Designing a minibinder against NADH-quinone oxidoreductase subunit E

The starting design is a helical minibinder of 90 residues, rich in lysine and glutamate, that has no well-defined position on its target. That target is NADH-quinone oxidoreductase subunit E from Blautia, and the sequence used may represent one domain of the protein. Every structure and binding outcome here is a computed prediction, and none comes from an assay.

Target sequence: MDRMDREESISEILSYYAGREDKKEQETIASMLRELQEVCGGISPGLQERAASAAGVKVSVIRYLVRMYSGLKETPYEHTVTVCTGERCRNKGGAAVLQAVRKELGIKKDGISQDGKVFLKTRGCLRNCGSSPNIIIDGELYPGVKPEKVPEILKKMDG

Starting binder sequence: SLSKKEQKKYRKIAKKLFDKIPKVLLKIFDEVEDEEEKEYYENAGNNVIKIYKTAKDWRESLKNLKKALKVIKKNSKEEYRKMFEKEMAQ

Predicted complex (target, then binder):
């Protein structure tokens, strides 16, 4: 799923719930948050702000609901970057790509980037990765990545 | 230590309390304007979540939830204290 399809899904969910007469009700907000999480994998601070706007409540309400419900995941970051580290990716230079990503994010292992906005994770060989080495940013696949192109690719998250 | 049946009894009571306390806190979060007051209720609410979600002995967790509610009410203005009292009476 590319980033445009994900954003379109988010906007549709927010618009639907913003139009409900019961938009401020706890269970209605919880339903919206569950749908948003299904699309996004977690509820970021930015998504919390957008959900609060849609429901017509203060963000403190959304933040508490996310923490209260066991099925909802609060994320402290805005973006996810996944680097494929499976055997095929390593044989095609995936280790150099991973090192370049870590350098740009200011970290030495999986986790939250130095600026707090990006979560880096690595995954083994993916059954749907056809064009190694791959980077996935917020669900969008960037195939055939060369290490020297990593800074340019990662800067797209800023815009 | 408590039997499985006794743990289930206390867990049910704790669950009811955990359903009611957030109903009031959410209303307070939506009304509160003062940043220090907002921080207080957020921290108090997070403590309620922690007590419930990390429970191992449900009799002790129920006791701690009741204590947390008492402290929140004691530190709340009359309007908010009455909101808690109304919700607990239901």
């Amino acid at each position: 799923m590319d980033r445009m399809d994900r954003e379109e899904s988010i906007s549709e969910i927010l618009s639907y719930y913003a139009g409900r007469e019961d938009k401020k009700e706890q269970e209605t907000i919880a339903s919206m948050l569950r749908e948003l999480q299904e699309v996004c994998g977690g509820i970021s601070p930015g998504l919390q702000e957008r959900a609060a706007s849609a429901a017509g409540v203060k963000v403190s309400v959304i933040r508490y609901l996310v923490r209260m419900y066991s099925g909802l995941k609060e994320t402290p970051y805005e973006h996810t970057v996944t680097v494929c580290t499976g055997e095929r990716c390593r044989n095609k230079g995936g280790a150099a790509v991973l090192q370049a990503v870590r350098k740009e994010l200011g970290i030495k292992k999986d986790g939250i980037s130095q600026d707090g906005k990006v979560f880096l994770k690595t995954r083994g060989c993916l059954r749907n990765c056809g064009s190694s080495p791959n980077i996935i940013i917020d669900g969008e696949l960037y195939p055939g990545v060369k290490p020297e192109k990593v800074p340019e690719i990662l800067k797209k998250m800023d815009g | 230590s408590l039997s499985k049946k006794e743990q289930k009894k206390y867990r049910k009571i704790a669950k009811k309390l955990f359903d009611k306390i957030p109903k009031v806190l959410l209303k307070i979060f939506d009304e509160v304007e003062d940043e220090e007051e907002k921080e207080y209720y957020e921290n108090a609410g997070n403590n309620v979540i922690k007590i419930y979600k990390t429970a191992k002995d449900w009799r002790e967790s129920l006791k701690n939830l009741k204590k947390a509610l008492k402290v929140i009410k004691k530190n709340s203005k009359e309007e908010y204290r009455k909101m808690f009292e109304k919700e607990m009476a239901q």

Each trial makes one or more changes to the best design so far, called the parent, and compares the result with it. Changed residues always belong to the binder, and the target's residues are identified as such.

Trial 1. Two changes are made in helix 1, F18->V and K23->R. The first shrinks an aromatic side chain, and the second exchanges one positive group for another. Neither old residue has assignable contacts, since the parent's placement is uncertain. The predicted effect is negative. The variant also fails to settle on the target, so contacts offer no explanation, and neither change can be blamed individually.

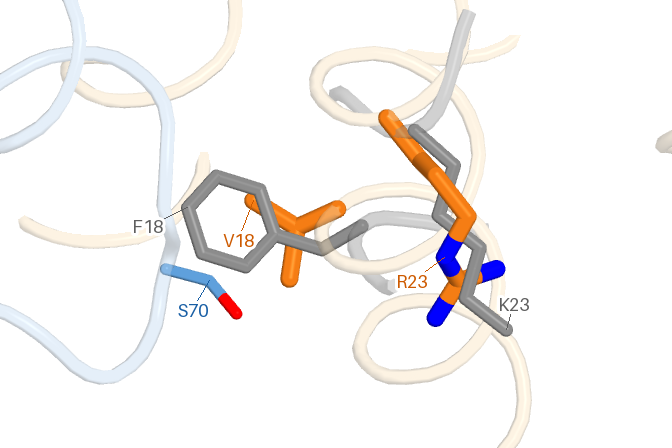
F18->V and K23->R near target S70, with the old binder overlaid on the new pose; old side chains are gray, new ones orange and target residues blue. In every panel, a dashed line is a polar contact in that particular model; a bond that most other predictions lack is treated as absent in the text.

Trial 2. D30->N replaces a carboxylate in helix 1 with a neutral amide of similar size. What D30 touches in the starting design cannot be established. The variant scores below the parent and is discarded. With neither design reliably docked, the loss cannot be traced to an interaction.

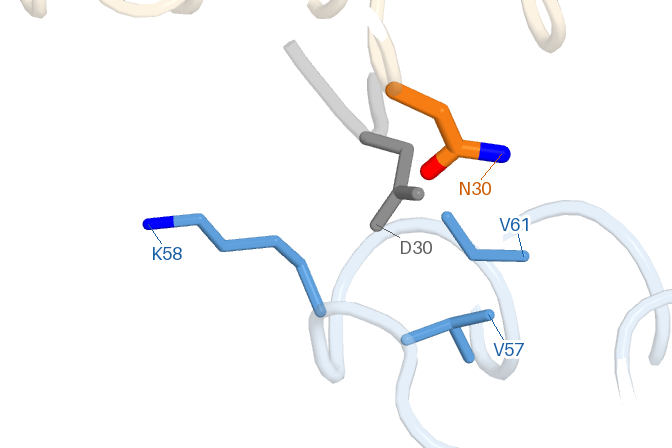
D30->N with target V57, K58 and V61.

Trial 3. K73->M puts an uncharged, flexible side chain in helix 3, in place of a lysine with no known partner on the target. The predicted effect is strongly positive, and this variant becomes the parent. The binder now takes a definite position, with helices 1 and 2 against the target helix that carries V61, Y64 and M68. M73 itself makes no consistent contact with the target. Its benefit is therefore probably indirect, perhaps through better packing among the binder's own helices.

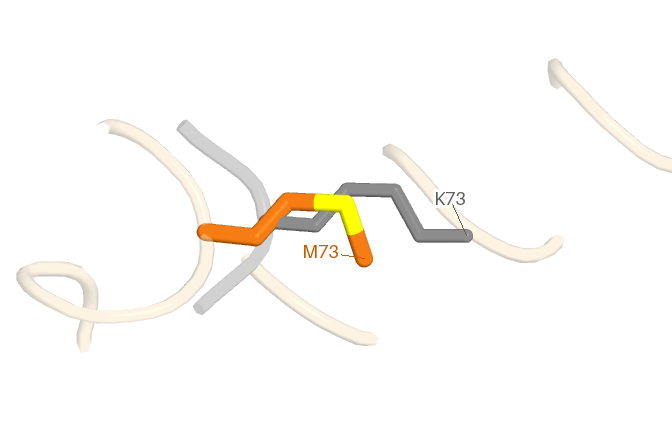
K73->M, with no target residue near enough to show.

Trial 4. L26->F enlarges a helix 1 residue that rests against target Q26, V61, Y64 and L65. The result is a poorer predicted binder, and leucine stays. F26 keeps the three hydrophobic partners but loses target Q26. One turn along, binder D30 gives up its packing on target V57 and V61 and its hydrogen bond to the target K58 backbone, bonding to K58 through its own backbone instead. Binder E42 gains a contact with target S60. The ring seems to fit only by shifting the surrounding interface, at a net cost.

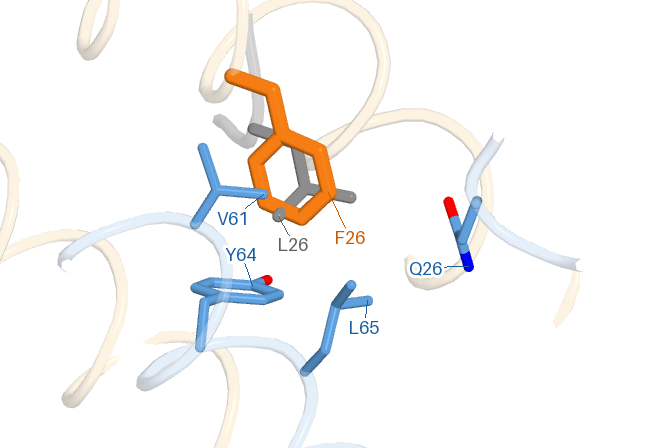
L26->F with target Q26, V61, Y64 and L65.

Trial 5. L25->D introduces a short, negatively charged side chain where leucine in helix 1 lies against target Y64. This is expected to hurt binding badly. The variant has no dependable pose and is dropped. A likely reason is that aspartate offers little nonpolar surface to the tyrosine ring and is costly to remove from water. It is also a weaker helix former than leucine.

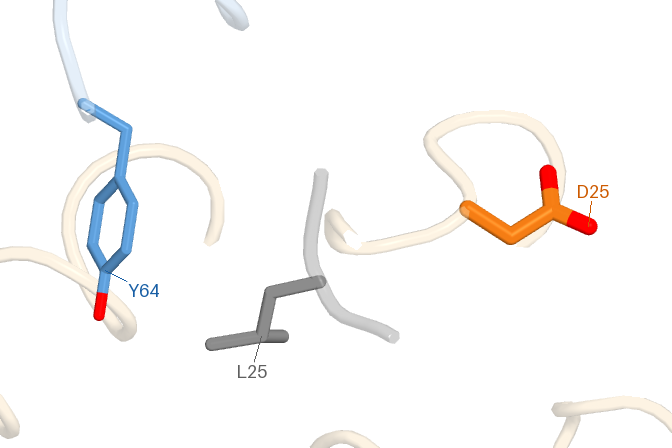
L25->D beside target Y64, with the variant overlaid on the parent's pose.

Trial 6. D30->N is tried on the parent carrying M73. Here D30 packs against target V57 and V61 and hydrogen-bonds to the backbone of target K58. The variant scores far below the parent, and its position on the target becomes uncertain. Asparagine has nearly the same shape, which points to the carboxylate as the useful feature. A charged oxygen generally accepts a hydrogen bond from a backbone NH more strongly than an amide oxygen does.

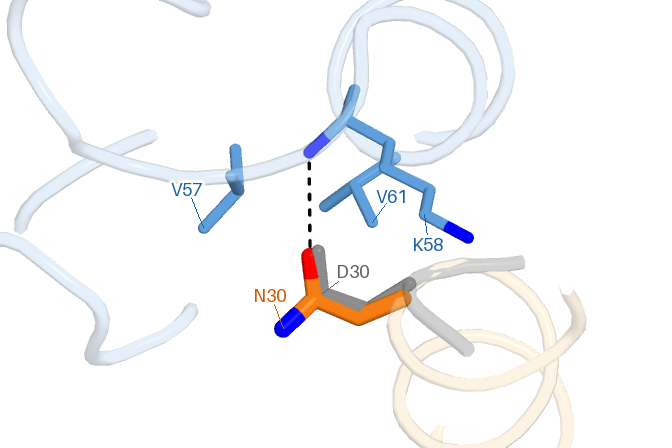
D30->N with target V57, K58 and V61.

Trial 7. E33->S shortens and neutralizes a residue in the loop after helix 1, where glutamate forms a salt bridge with target K58. The change is expected to help, and it is carried forward. S33 only grazes K58, so the contacts do not account for the gain. Exposed salt bridges often contribute little, because water competes for both charges, and serine may suit the shape of the loop better.

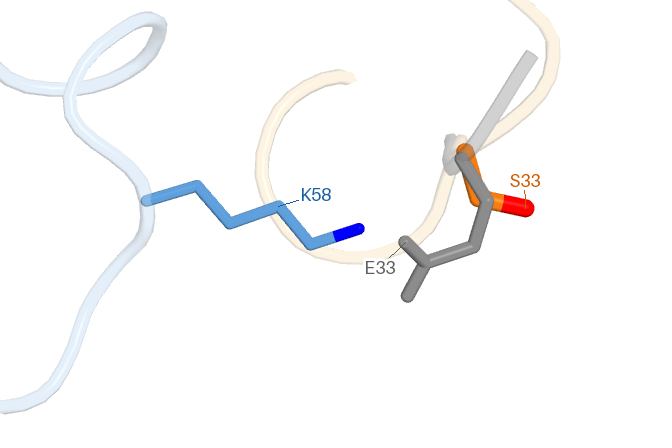
E33->S beside target K58.

Trial 8. D30->N is now made in the parent that has both M73 and S33. D30 still lies against target V57 and V61 and bonds to the K58 backbone. The predicted effect is strongly negative, with no reliable placement for the variant. Changing the neighboring loop has apparently not relaxed the preference for aspartate, which is retained.

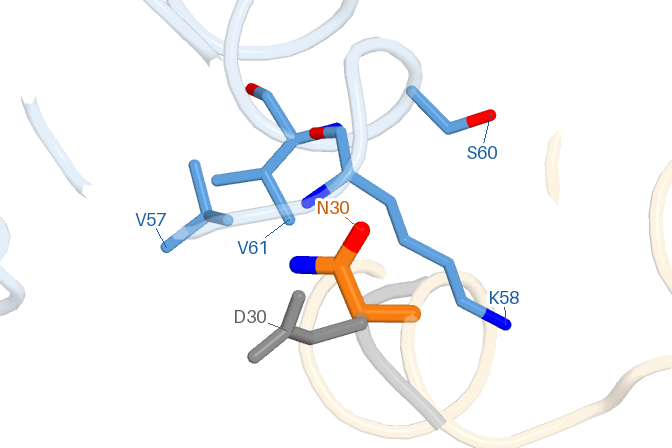
D30->N with target V57, K58, S60 and V61, the variant overlaid on the parent's pose.

Trial 9. D30->N is combined with N43->K. D30 has the same contacts with target V57, K58 and V61, while N43 in helix 2 has no lasting contact with the target. The pair gives a much poorer predicted binder, which no longer docks in a defined way. D30->N alone does comparable damage to this parent in trial 8. The added lysine does not rescue it, and its own effect remains unknown.

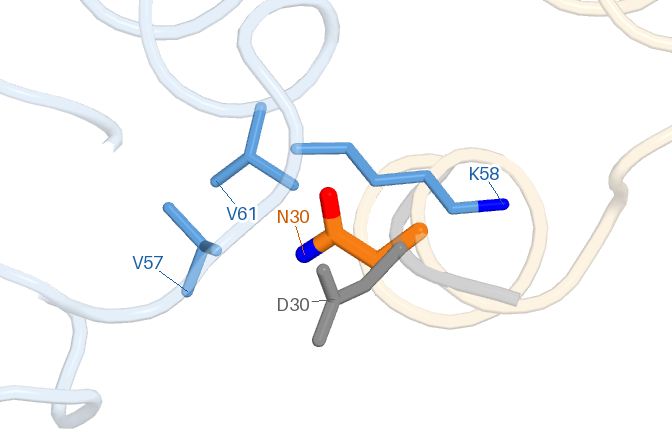
D30->N with target V57, K58 and V61, the variant overlaid on the parent's pose.

Trial 10. F29->L trades an aromatic ring for a smaller aliphatic side chain in helix 1. F29 packs on target S60, V61 and Y64. The variant scores well below the parent, a large drop that leaves it without a settled pose. In this sequence, the reduced hydrophobic surface may be too little to hold the helix in place. Phenylalanine remains in the parent.

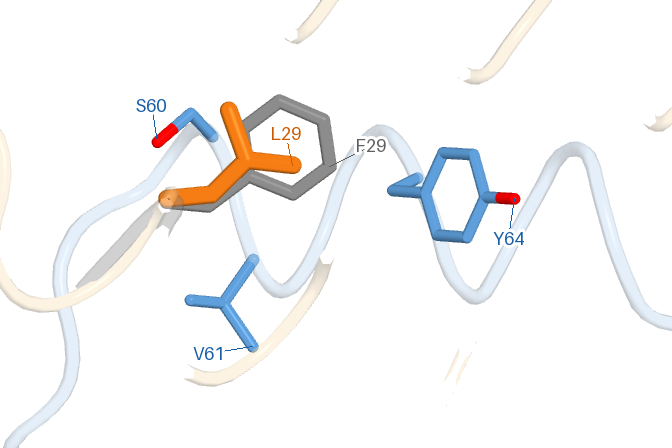
F29->L with target S60, V61 and Y64.

Trial 11. K50->Y replaces a helix 2 lysine that makes no persistent contact with the target. The predicted effect is large and negative, and the change is rejected. Y50 finds no steady partner either, while binder K53, one turn away, loses its hydrogen bond to the backbone of target M68. The tyrosine may disturb how this end of helix 2 sits, although one lost bond may not explain so large a decline.

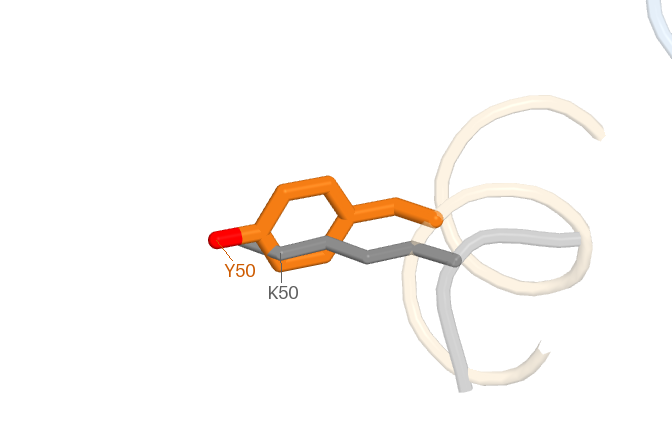
K50->Y, with no target residue near enough to show.

Trial 12. G45->W places the largest side chain at a helix 2 position that had none. The backbone of G45 forms a hydrogen bond with target Y64. This change is expected to hurt severely, and the model cannot place the variant with confidence. A backbone that approaches the target so closely probably leaves no room for an indole ring. Glycine is kept.

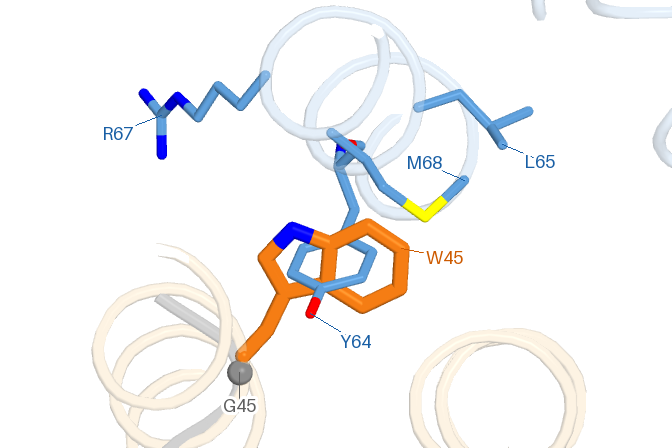
G45->W with target Y64, L65, R67 and M68, the variant overlaid on the parent's pose.

Trial 13. F29->L is paired with N64->E. F29 touches target S60, V61 and Y64, whereas binder N64, in helix 3, has no regular contact with the target. The combination scores above the parent, and both changes are carried forward. L29 keeps target S60 and Y64 but not V61. Binder E42 now packs on target S60, and binder G45 loses its hydrogen bond to target Y64. Since F29->L alone is strongly unfavorable in this same parent, N64->E makes the difference when leucine is present. E64 has no steady target contact, so it may act by stabilizing the binder, as glutamate favors helices more than asparagine does. Whether it would help alongside F29 is untested.

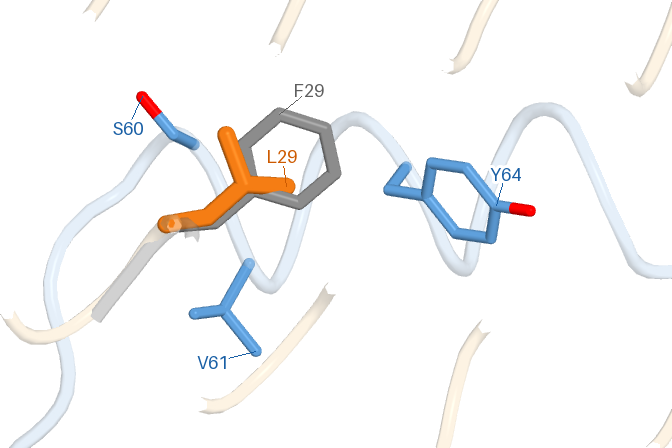
F29->L with target S60, V61 and Y64.

Trial 14. V32->H and I49->Y are made together. V32, in the loop, hydrogen-bonds to target K58 through its backbone, and I49 in helix 2 packs against target Y64, R67 and M68. The outcome is a far poorer predicted binder with no clear docking position, and neither change is kept. Histidine could alter the loop, or tyrosine could crowd the interface, but this trial cannot separate the two.

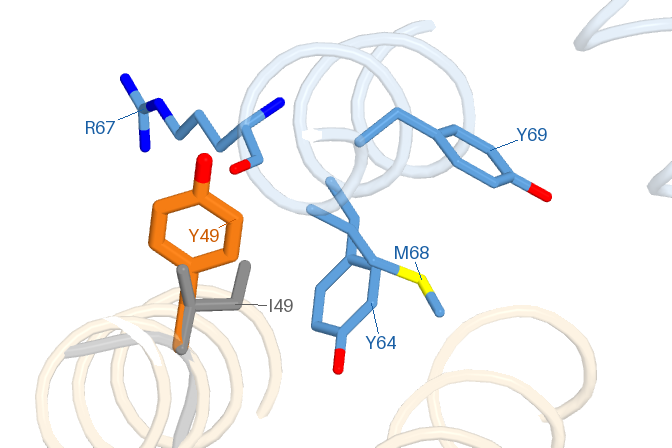
I49->Y with target Y64, R67, M68 and Y69, the variant overlaid on the parent's pose.

Trial 15. L26->V and I49->V each remove one carbon from a hydrophobic side chain. L26 contacts target Q26, V61, Y64 and L65, and I49 contacts target Y64, R67 and M68. Together they have a strongly negative predicted effect, and the pose becomes unreliable. The shorter side chains plausibly leave gaps on either side of target Y64, though the share due to each is unknown. The parent is unchanged.

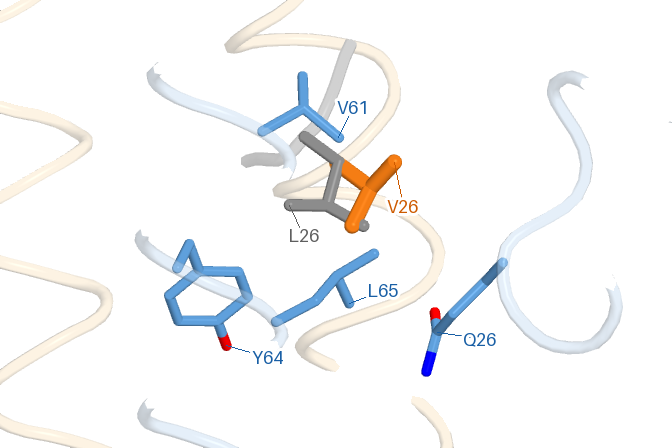
L26->V with target Q26, V61, Y64 and L65.

Trial 16. I49->Y is made by itself, replacing the isoleucine that sits against target Y64, R67 and M68. The variant scores far below the parent and has no trustworthy pose. This change is thus enough to produce a loss like that in trial 14, leaving V32->H unresolved. The site appears to suit a compact aliphatic side chain better than a long ring with a polar tip, and isoleucine stays.

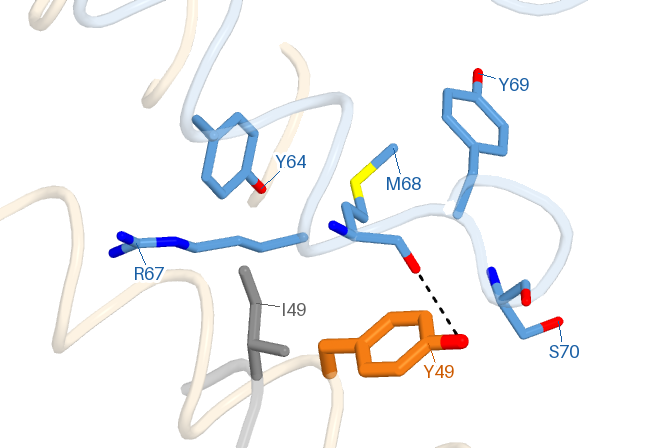
I49->Y with target Y64, R67, M68, Y69 and S70.

Trial 17. K53->Q removes a positive charge from helix 2 and shortens the side chain. K53 packs on target M68 and hydrogen-bonds to the backbone of target R67. The change is expected to hurt a great deal, and it is set aside. No definite binding position survives. Lysine probably does two jobs here, laying its carbon chain against the methionine while its charged tip reaches a backbone carbonyl near the end of the target helix. Glutamine has less reach and no charge.

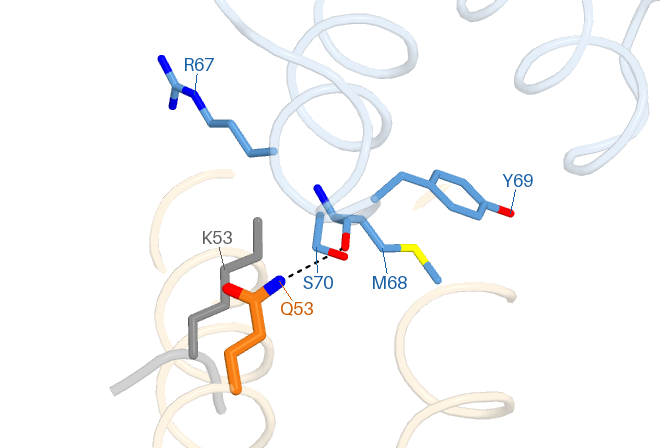
K53->Q with target R67, M68, Y69 and S70.

Trial 18. D19->K reverses the charge of a helix 1 residue that only brushes target M68. Predicted binding is essentially unchanged, so the parent is retained. K19 makes no consistent contact with the target. The position seems to lie at the rim of the interface, where either charge can remain in water.

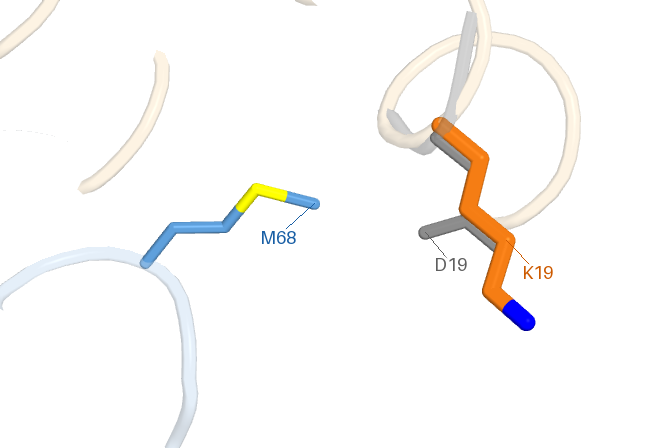
D19->K beside target M68.

The best design overall is the one from trial 13, carrying K73->M, E33->S, F29->L and N64->E. It is a far better predicted binder than the starting design, and its interface is modelled with confidence.

Final binder sequence: SLSKKEQKKYRKIAKKLFDKIPKVLLKILDEVSDEEEKEYYENAGNNVIKIYKTAKDWRESLKELKKALKVIMKNSKEEYRKMFEKEMAQ

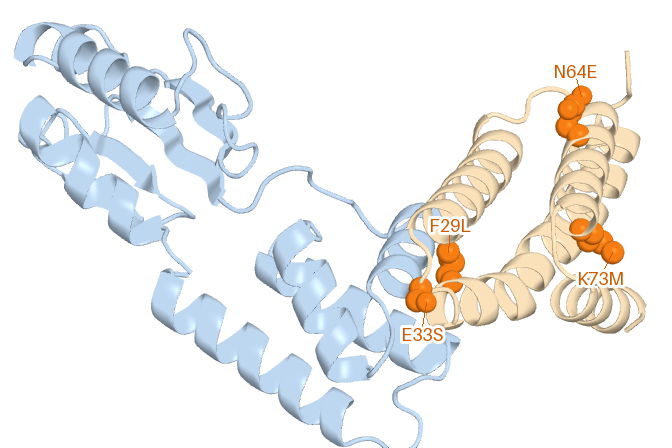
The final complex, with the target in pale blue, the binder in pale orange and the side chains that differ from the start as orange spheres.

The predictions favor a binder that covers the hydrophobic face formed by target V61, Y64, L65 and M68 with closely fitted nonpolar side chains. From helix 1, P22, L25, L26 and L29 gather around target Y64, while F18 and P22 cover target M68. From helix 2, I49 meets both. Leucine is favored at 25 and 26, isoleucine at 49 and glycine at 45. Leucine at 29 is favorable only in the variant that also has E64.

Polar contacts hold the two ends of this patch. At one end, the predictions favor aspartate at 30 to bond to the target K58 backbone, with the backbones of binder E31 and V32 also bonding to K58. At the other, they favor lysine at 53 to reach the target R67 backbone. Between them, binder E42 engages target S60 and R63, and binder N46 bonds to target R67, although neither position has been varied.

The changes to avoid are neutral amides at 30 or 53, aspartate at 25, aromatic rings at 26, 45, 49 or 50, and shortening 26 and 49 together. Position 19 tolerates either charge, and serine at 33 is preferred to a glutamate that forms a salt bridge. The predictions also favor M73 and, alongside L29, E64, neither of which steadily touches the target, suggesting that the helix behind the binding face matters as well.